# Reshaping a nanobody against a PAAR domain protein, swap by swap

The starting design is a 126-residue nanobody that sits across several loops of its target, a PAAR domain-containing protein from Betaproteobacteria. Every structure and binding outcome here is computed rather than measured.

Target sequence: MAQRPVIRKGDTTSHGGVVVTGDETVVIFGQPMARVGDQVTCPRCNGTHVIVEGIETTGSDRKTALEGMKTSCGATLIASQRFYQLG

Starting nanobody: QVQLVESGGGLVQAGGSLRLSCAASGNISGINNMGWYRQTPGSQRELVATINLTKGPYAGNTNYVDSVKGRFTISGDNAKNTVYLQMSSLKPEDTAVYYCNLIDINSLYHSLYNYWGQGTQVTVSS

Backbone model:
Amino acid sequence: MAQRPVIRKGDTTSHGGVVVTGDETVVIFGQPMARVGDQVTCPRCNGTHVIVEGIETTGSDRKTALEGMKTSCGATLIASQRFYQLG
Amino acid sequence: QVQLVESGGGLVQAGGSLRLSCAASGNISGINNMGWYRQTPGSQRELVATINLTKGPYAGNTNYVDSVKGRFTISGDNAKNTVYLQMSSLKPEDTAVYYCNLIDINSLYHSLYNYWGQGTQVTVSS
């Protein structure tokens, strides 16, 4: 399976949105890691949106969001770092 | 299993300095990101500083919370799996339990572990 970068707070979406929450105890290069249920903004779609796709990882209770995964409005997540990958 | 052992805490007068150390041992698939957090009673654990010890384009990259910039320096010794926090110009508000942190991400096994030390007390007297 293809490896994909981990998404963090501050990363963008294909709709021009921004991930605005994350796990403050899992900080990767200065930004919290994003998970299913974390909040995203969307300038294209009204209202508040969340990350809805993720993968299960051993050692974590919440699914980890990766590049290309979707938000509730159908946007795809875009990673700003490419070193930490899962898949 | 990874173990983190902090040392270097103690009592110091305001304006003084301390150096914290954290040694990581055990089966580490590559130390990707280590750091220090601190906590006072009744508050959430707060990020202080992080450093990337893994080879690659982010090696040596550091991040600090604004309240410690210019006063604290995080550094690492990748050969010893050890990170240091040099604390200078200490203030009473720096009083806290300081926790060492290591985040180990292993893409082969699809694992993400967040390891913590037991904490070391830093007390800054006025």

Numbering runs sequentially along each chain, with no antibody scheme applied. The nanobody's third binding loop, CDR3, makes the broadest contact, reaching from target Thr25 and Val26 to Thr58, Tyr84 and Leu86. CDR2 rests against target Phe29 and Phe83, while CDR1 hydrogen-bonds to target Val27 and Tyr84.

In each round, a script alters the best design so far, called the reference. Only swaps that improve on it are carried forward.

## Round 1: N106L and Y113K

In CDR3, Asn106 only grazes target Leu86, while the nanobody's Tyr113 lies against target Thr58 and Gly59. The model says that N106L and Y113K together weaken the interface.

The variant has no reliable placement on the target. Losing the tyrosine's flat ring may be costly, but the two swaps cannot be separated.

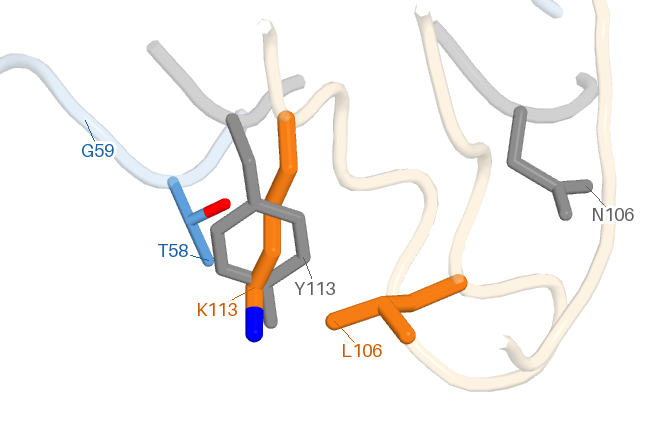
Y113K and N106L near target Thr58 and Gly59, with old side chains in gray, new ones in orange and target residues in blue. Only one of the repeated predictions is pictured each time, with dashes for its possible hydrogen bonds; the text counts only contacts that most of the models share.

## Round 2: I105T

The nanobody's Ile105 nestles against target Tyr84 and Leu86. The I105T form is predicted to perform worse than the reference.

No dependable bound arrangement emerges. Threonine is branched like isoleucine but smaller and more polar, which probably suits these hydrophobic neighbors less well.

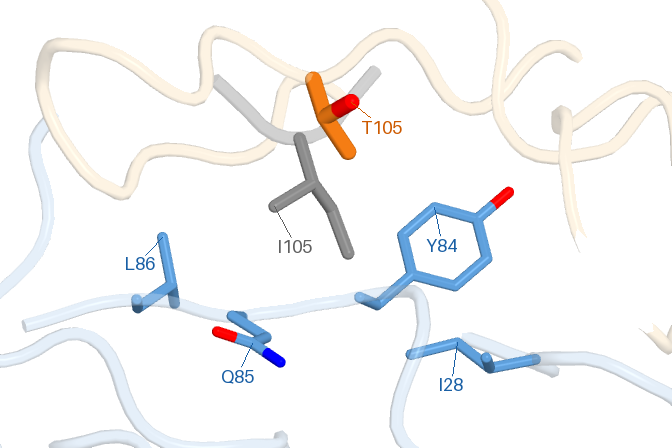
I105T laid onto the earlier design's pose, beside target Ile28, Tyr84, Gln85 and Leu86.

## Round 3: I103Y

Ile103, also in CDR3, makes a hydrophobic contact with target Val26. If I103Y is applied, binding is expected to go down.

The model cannot place this variant with any certainty. A long aromatic side chain may be the wrong shape for the space isoleucine occupies.

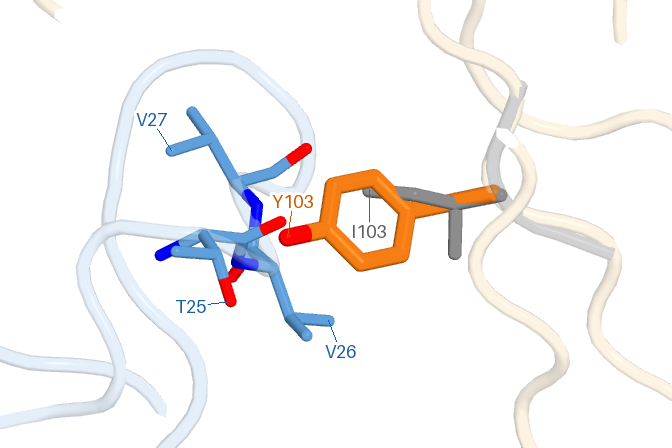
I103Y overlaid on the earlier design's pose, with target Thr25, Val26 and Val27.

## Round 4: Y113F and N114D

Nanobody Tyr113 covers target Thr58 and Gly59, and its neighbor Asn114 hydrogen-bonds to both the backbone and side chain of target Thr25. Combining Y113F with N114D brings a predicted loss of affinity.

The new contacts are uncertain. Aspartate lacks asparagine's hydrogen-bond donor, which could upset the pairing with target Thr25, though the missing tyrosine hydroxyl might also matter.

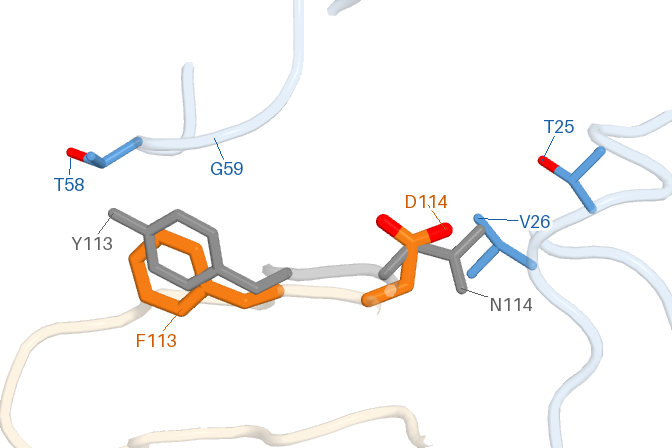
N114D and Y113F laid onto the earlier design's pose, with target Thr25, Val26, Thr58 and Gly59.

## Round 5: H110N

His110 in CDR3 forms a backbone-to-backbone hydrogen bond with target Thr58 and leans on target Gly87. According to the model, H110N greatly strengthens the interface, and the variant becomes the reference.

Asparagine keeps both contacts and adds a hydrogen bond to the backbone of target Gly87. The backbone of nanobody Ser107 also gains one to target Gln3. The compact amide seems to match the exposed end of the target chain better than a histidine ring does.

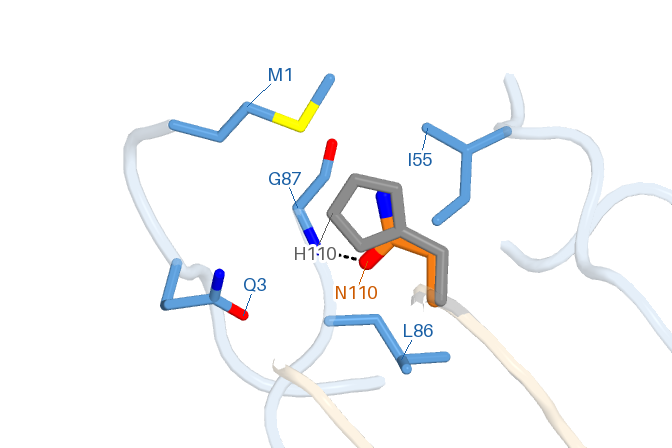
H110N among target Met1, Gln3, Ile55, Leu86 and Gly87.

## Round 6: I105Y

With Asn110 in place, the nanobody's Ile105 still touches target Tyr84 and Leu86. The I105Y form is computed to perform far worse than the reference.

It yields no trustworthy pose. Tyrosine offers more surface, but its bulk may disturb how CDR3 settles onto the target.

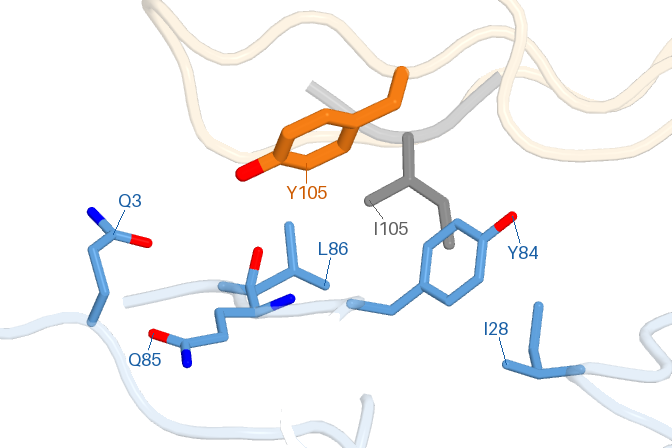
I105Y superimposed on the earlier design's pose, with target Gln3, Ile28, Tyr84, Gln85 and Leu86.

## Round 7: I105V

This swap trims one carbon from nanobody Ile105, where it meets target Tyr84 and Leu86. With I105V applied, predicted binding goes down.

Valine still reaches both partners. It probably fills the space between them less completely, so keeping a contact need not mean keeping its quality.

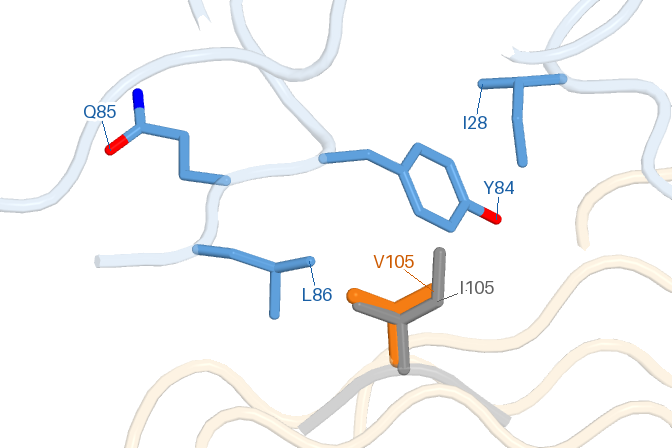
I105V beside target Ile28, Tyr84, Gln85 and Leu86.

## Round 8: I105L

Leucine matches nanobody Ile105 in size but presents a differently branched shape to target Tyr84 and Leu86. The I105L variant shows a loss in predicted affinity.

Both contacts survive, so they alone do not explain the result. Taken with valine, it suggests that this site is sensitive to both volume and branching.

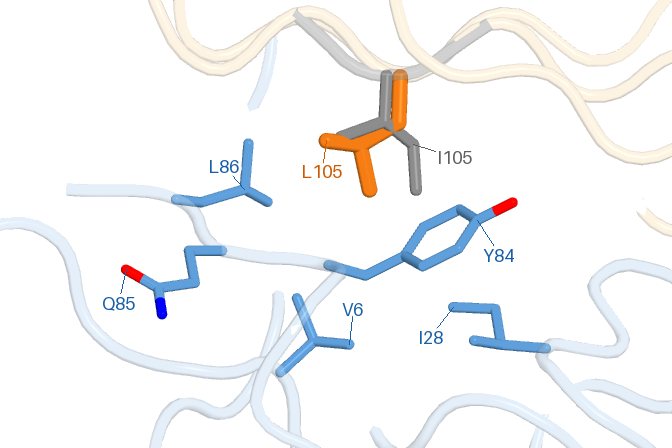
I105L with target Val6, Ile28, Tyr84, Gln85 and Leu86.

## Round 9: I103V and Y113H

Nanobody Ile103 touches target Val26, and nanobody Tyr113 spans target Thr58 and Gly59. The model finds that I103V plus Y113H weakens the interface.

Valine keeps its partner, but histidine reaches only target Thr58. Nanobody Ser107 loses its bond to target Gln3, while nanobody Thr50 picks up target Val27. Two smaller side chains may leave CDR3 less snug, though either could be responsible.

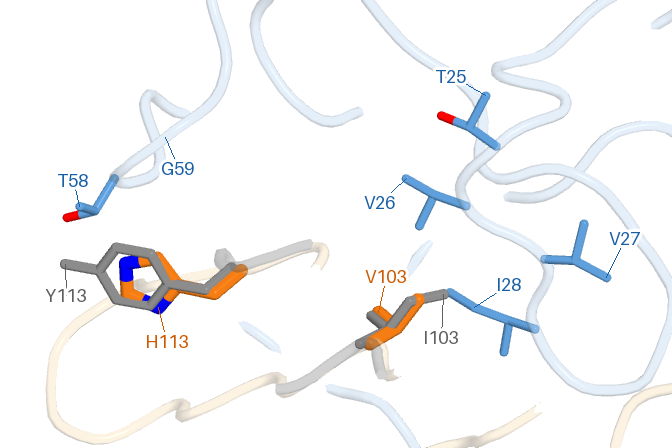
I103V and Y113H with target Thr25, Val26, Val27, Ile28, Thr58 and Gly59.

## Round 10: K55S and P57S

In the reference's CDR2, Lys55 just brushes target Phe83, and Pro57 has no consistent target contact. The form carrying K55S and P57S is predicted to outperform the reference, so both swaps are kept alongside H110N.

The serines touch the target no more than their predecessors did, so contacts do not explain the gain. Removing a positive charge or a rigid proline might help the loop indirectly.

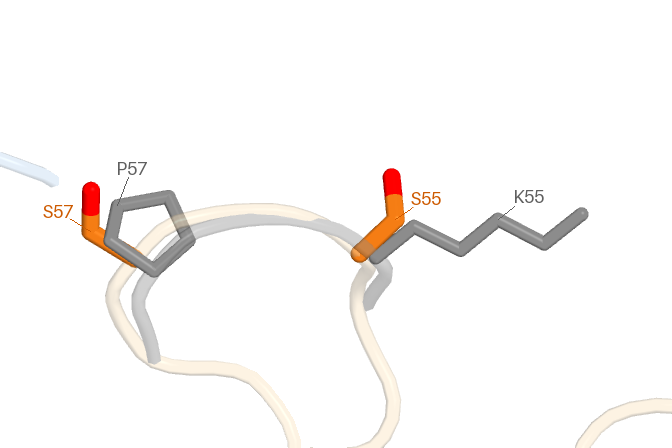
K55S and P57S, with no target residue near enough to be drawn.

## Round 11: I105T and S107T

Nanobody Ile105 sits against target Tyr84 and Leu86, while nanobody Ser107 now hydrogen-bonds to target Gln3 through both backbone and side chain. If I105T and S107T are applied, binding is expected to fall sharply.

The model settles on no convincing placement. I105T was already unfavorable alone and probably contributes, while the effect of the extra methyl at position 107 is unresolved.

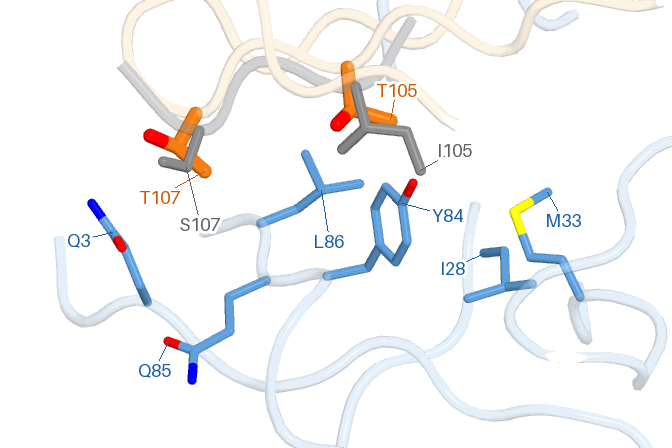
I105T and S107T with target Gln3, Ile28, Met33, Tyr84, Gln85 and Leu86.

## Round 12: I103L and S111L

In this reference, nanobody Ile103 contacts target Val26 and Ile28, and nanobody Ser111 rests on target Thr58. Pairing I103L with S111L leads to a predicted drop in affinity.

The new Leu103 retains only target Val26, and the new Leu111 merely skims target Thr58 and Leu86. Both positions lose contact, suggesting that a hydrophobic side chain helps little unless its shape fits.

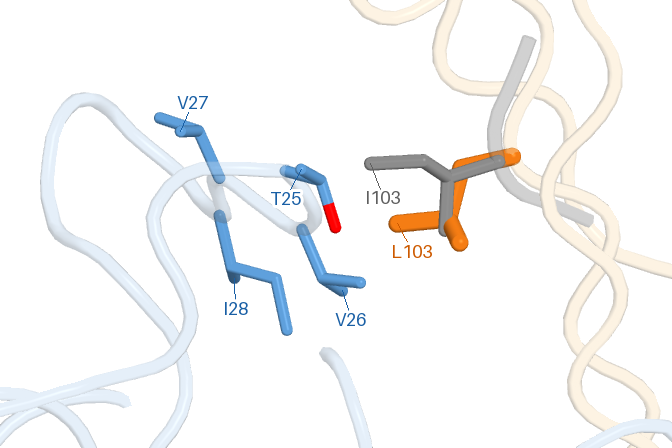
I103L beside target Thr25, Val26, Val27 and Ile28.

## Round 13: I105Y

Tyrosine again replaces nanobody Ile105 against target Tyr84 and Leu86, now with the CDR2 serines present. The model says I105Y greatly weakens the interface.

This time the contacts can be read. Tyrosine keeps both partners, touches target Gln85 and hydrogen-bonds to its backbone, but nanobody Asn52 loses a hydrogen bond to target Tyr84. Accommodating the ring may cost more than its added contacts return.

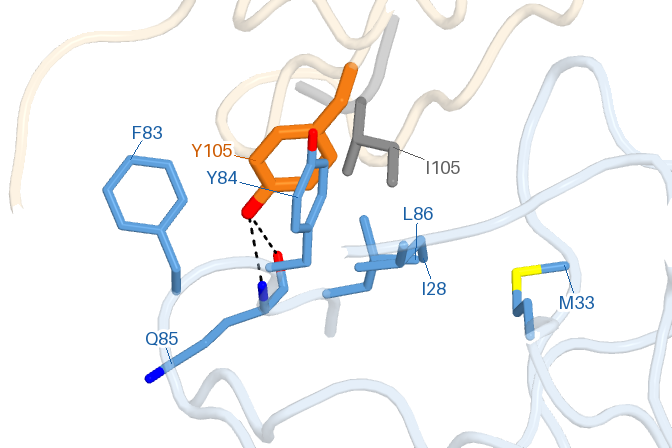
I105Y among target Ile28, Met33, Phe83, Tyr84, Gln85 and Leu86.

## Round 14: N110H

Nanobody Asn110 hydrogen-bonds to the backbones of target Thr58 and Gly87, and this swap restores the original histidine. The N110H form performs far worse than the reference in the prediction.

Histidine keeps the bond to target Thr58 and still touches Gly87, but no longer hydrogen-bonds to it. This mirrors round 5 and supports that bond as the likely source of asparagine's advantage.

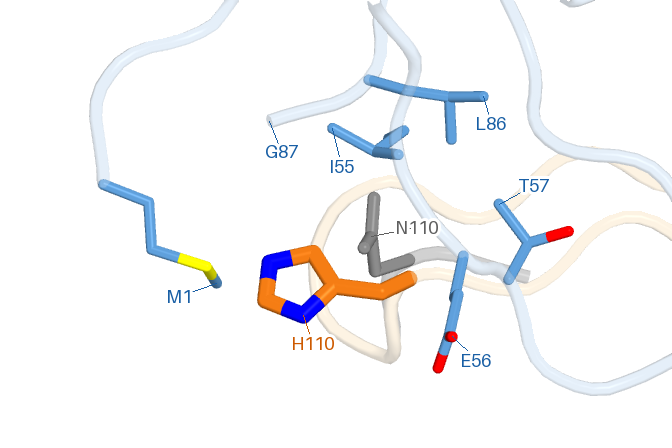
N110H with target Met1, Ile55, Glu56, Thr57, Leu86 and Gly87.

## Round 15: N52E

Asn52 in CDR2 lies against target Phe29 and hydrogen-bonds to target Tyr84. With N52E applied, predicted binding goes up, and the swap joins the reference.

Glutamate preserves both interactions and also presses against target Tyr84. Nanobody Ser55 now sits against target Phe83 and hydrogen-bonds to Tyr84, while nanobody Asn61 and Asn63 let go of target Phe29. The longer side chain, a good acceptor for a tyrosine hydroxyl, may seat CDR2 better among these rings.

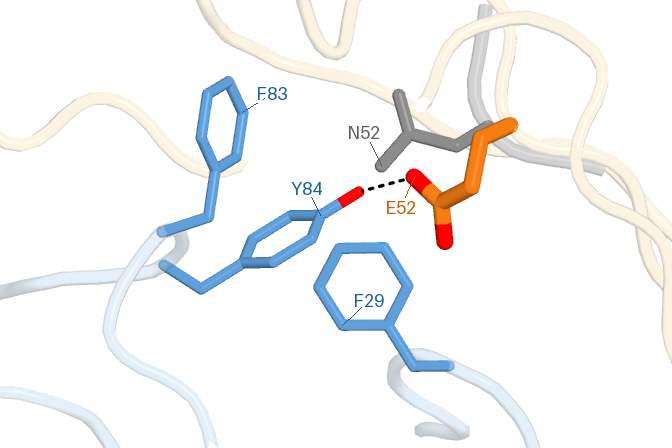
N52E beside target Phe29, Phe83 and Tyr84.

## Round 16: Y58A and S111G

Nanobody Tyr58 bridges target Phe29 and Phe83, and nanobody Ser111 touches target Thr58. The variant with Y58A and S111G shows a large predicted loss of affinity.

Alanine makes no lasting contact, and glycine only brushes target Thr58 and Leu86. Nanobody Ser55 loses its hold on target Phe83 and Tyr84, although nanobody Thr54 and Asn32 gain contacts there. Removing the aromatic ring is a plausible cause, but neither swap is tested alone.

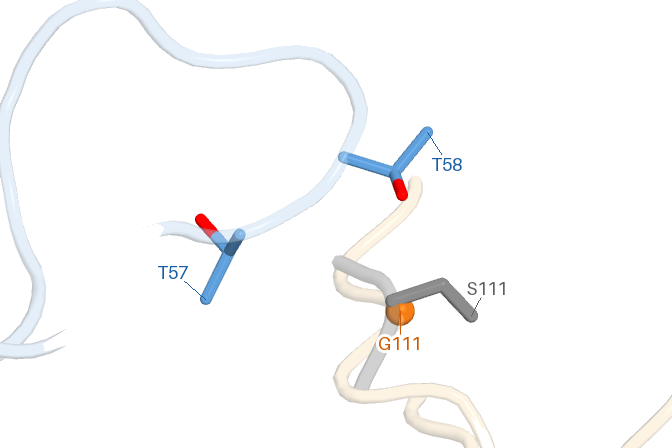
S111G beside target Thr57 and Thr58.

## The resulting design

The best design comes from round 15 and carries N52E, K55S, P57S and H110N. It is predicted to bind far better than the starting nanobody, with a confidently modelled interface.

Final nanobody: QVQLVESGGGLVQAGGSLRLSCAASGNISGINNMGWYRQTPGSQRELVATIELTSGSYAGNTNYVDSVKGRFTISGDNAKNTVYLQMSSLKPEDTAVYYCNLIDINSLYNSLYNYWGQGTQVTVSS

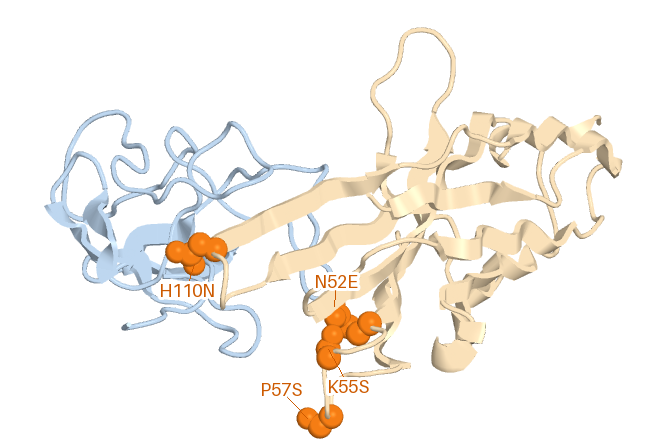
The whole final complex, with the target in pale blue, the nanobody in pale orange and side chains that differ from the start as orange spheres.

## What this target wants from a binder

The predictions favor closely fitted hydrophobic side chains in CDR3: Ile105 against target Tyr84 and Leu86, and Ile103 against target Val26. The evidence is strongest at nanobody position 105, where smaller, more polar, bulkier and differently branched replacements all fare worse.

They also favor well-placed polar groups. Nanobody Asn110, bonding to the backbone of target Gly87, brings the largest predicted gain, and nanobody Glu52 suits target Tyr84. Serines at nanobody positions 55 and 57 help as a pair.

Paired swaps suggest, less firmly, keeping the nanobody's aromatic Tyr58 on target Phe29 and Phe83, its small Ser111 and aromatic Tyr113 on target Thr58, and its Asn114 amide bonded to target Thr25. The predictions discourage stripping away those rings or putting tyrosine in place of either isoleucine, even when the larger residue adds contacts.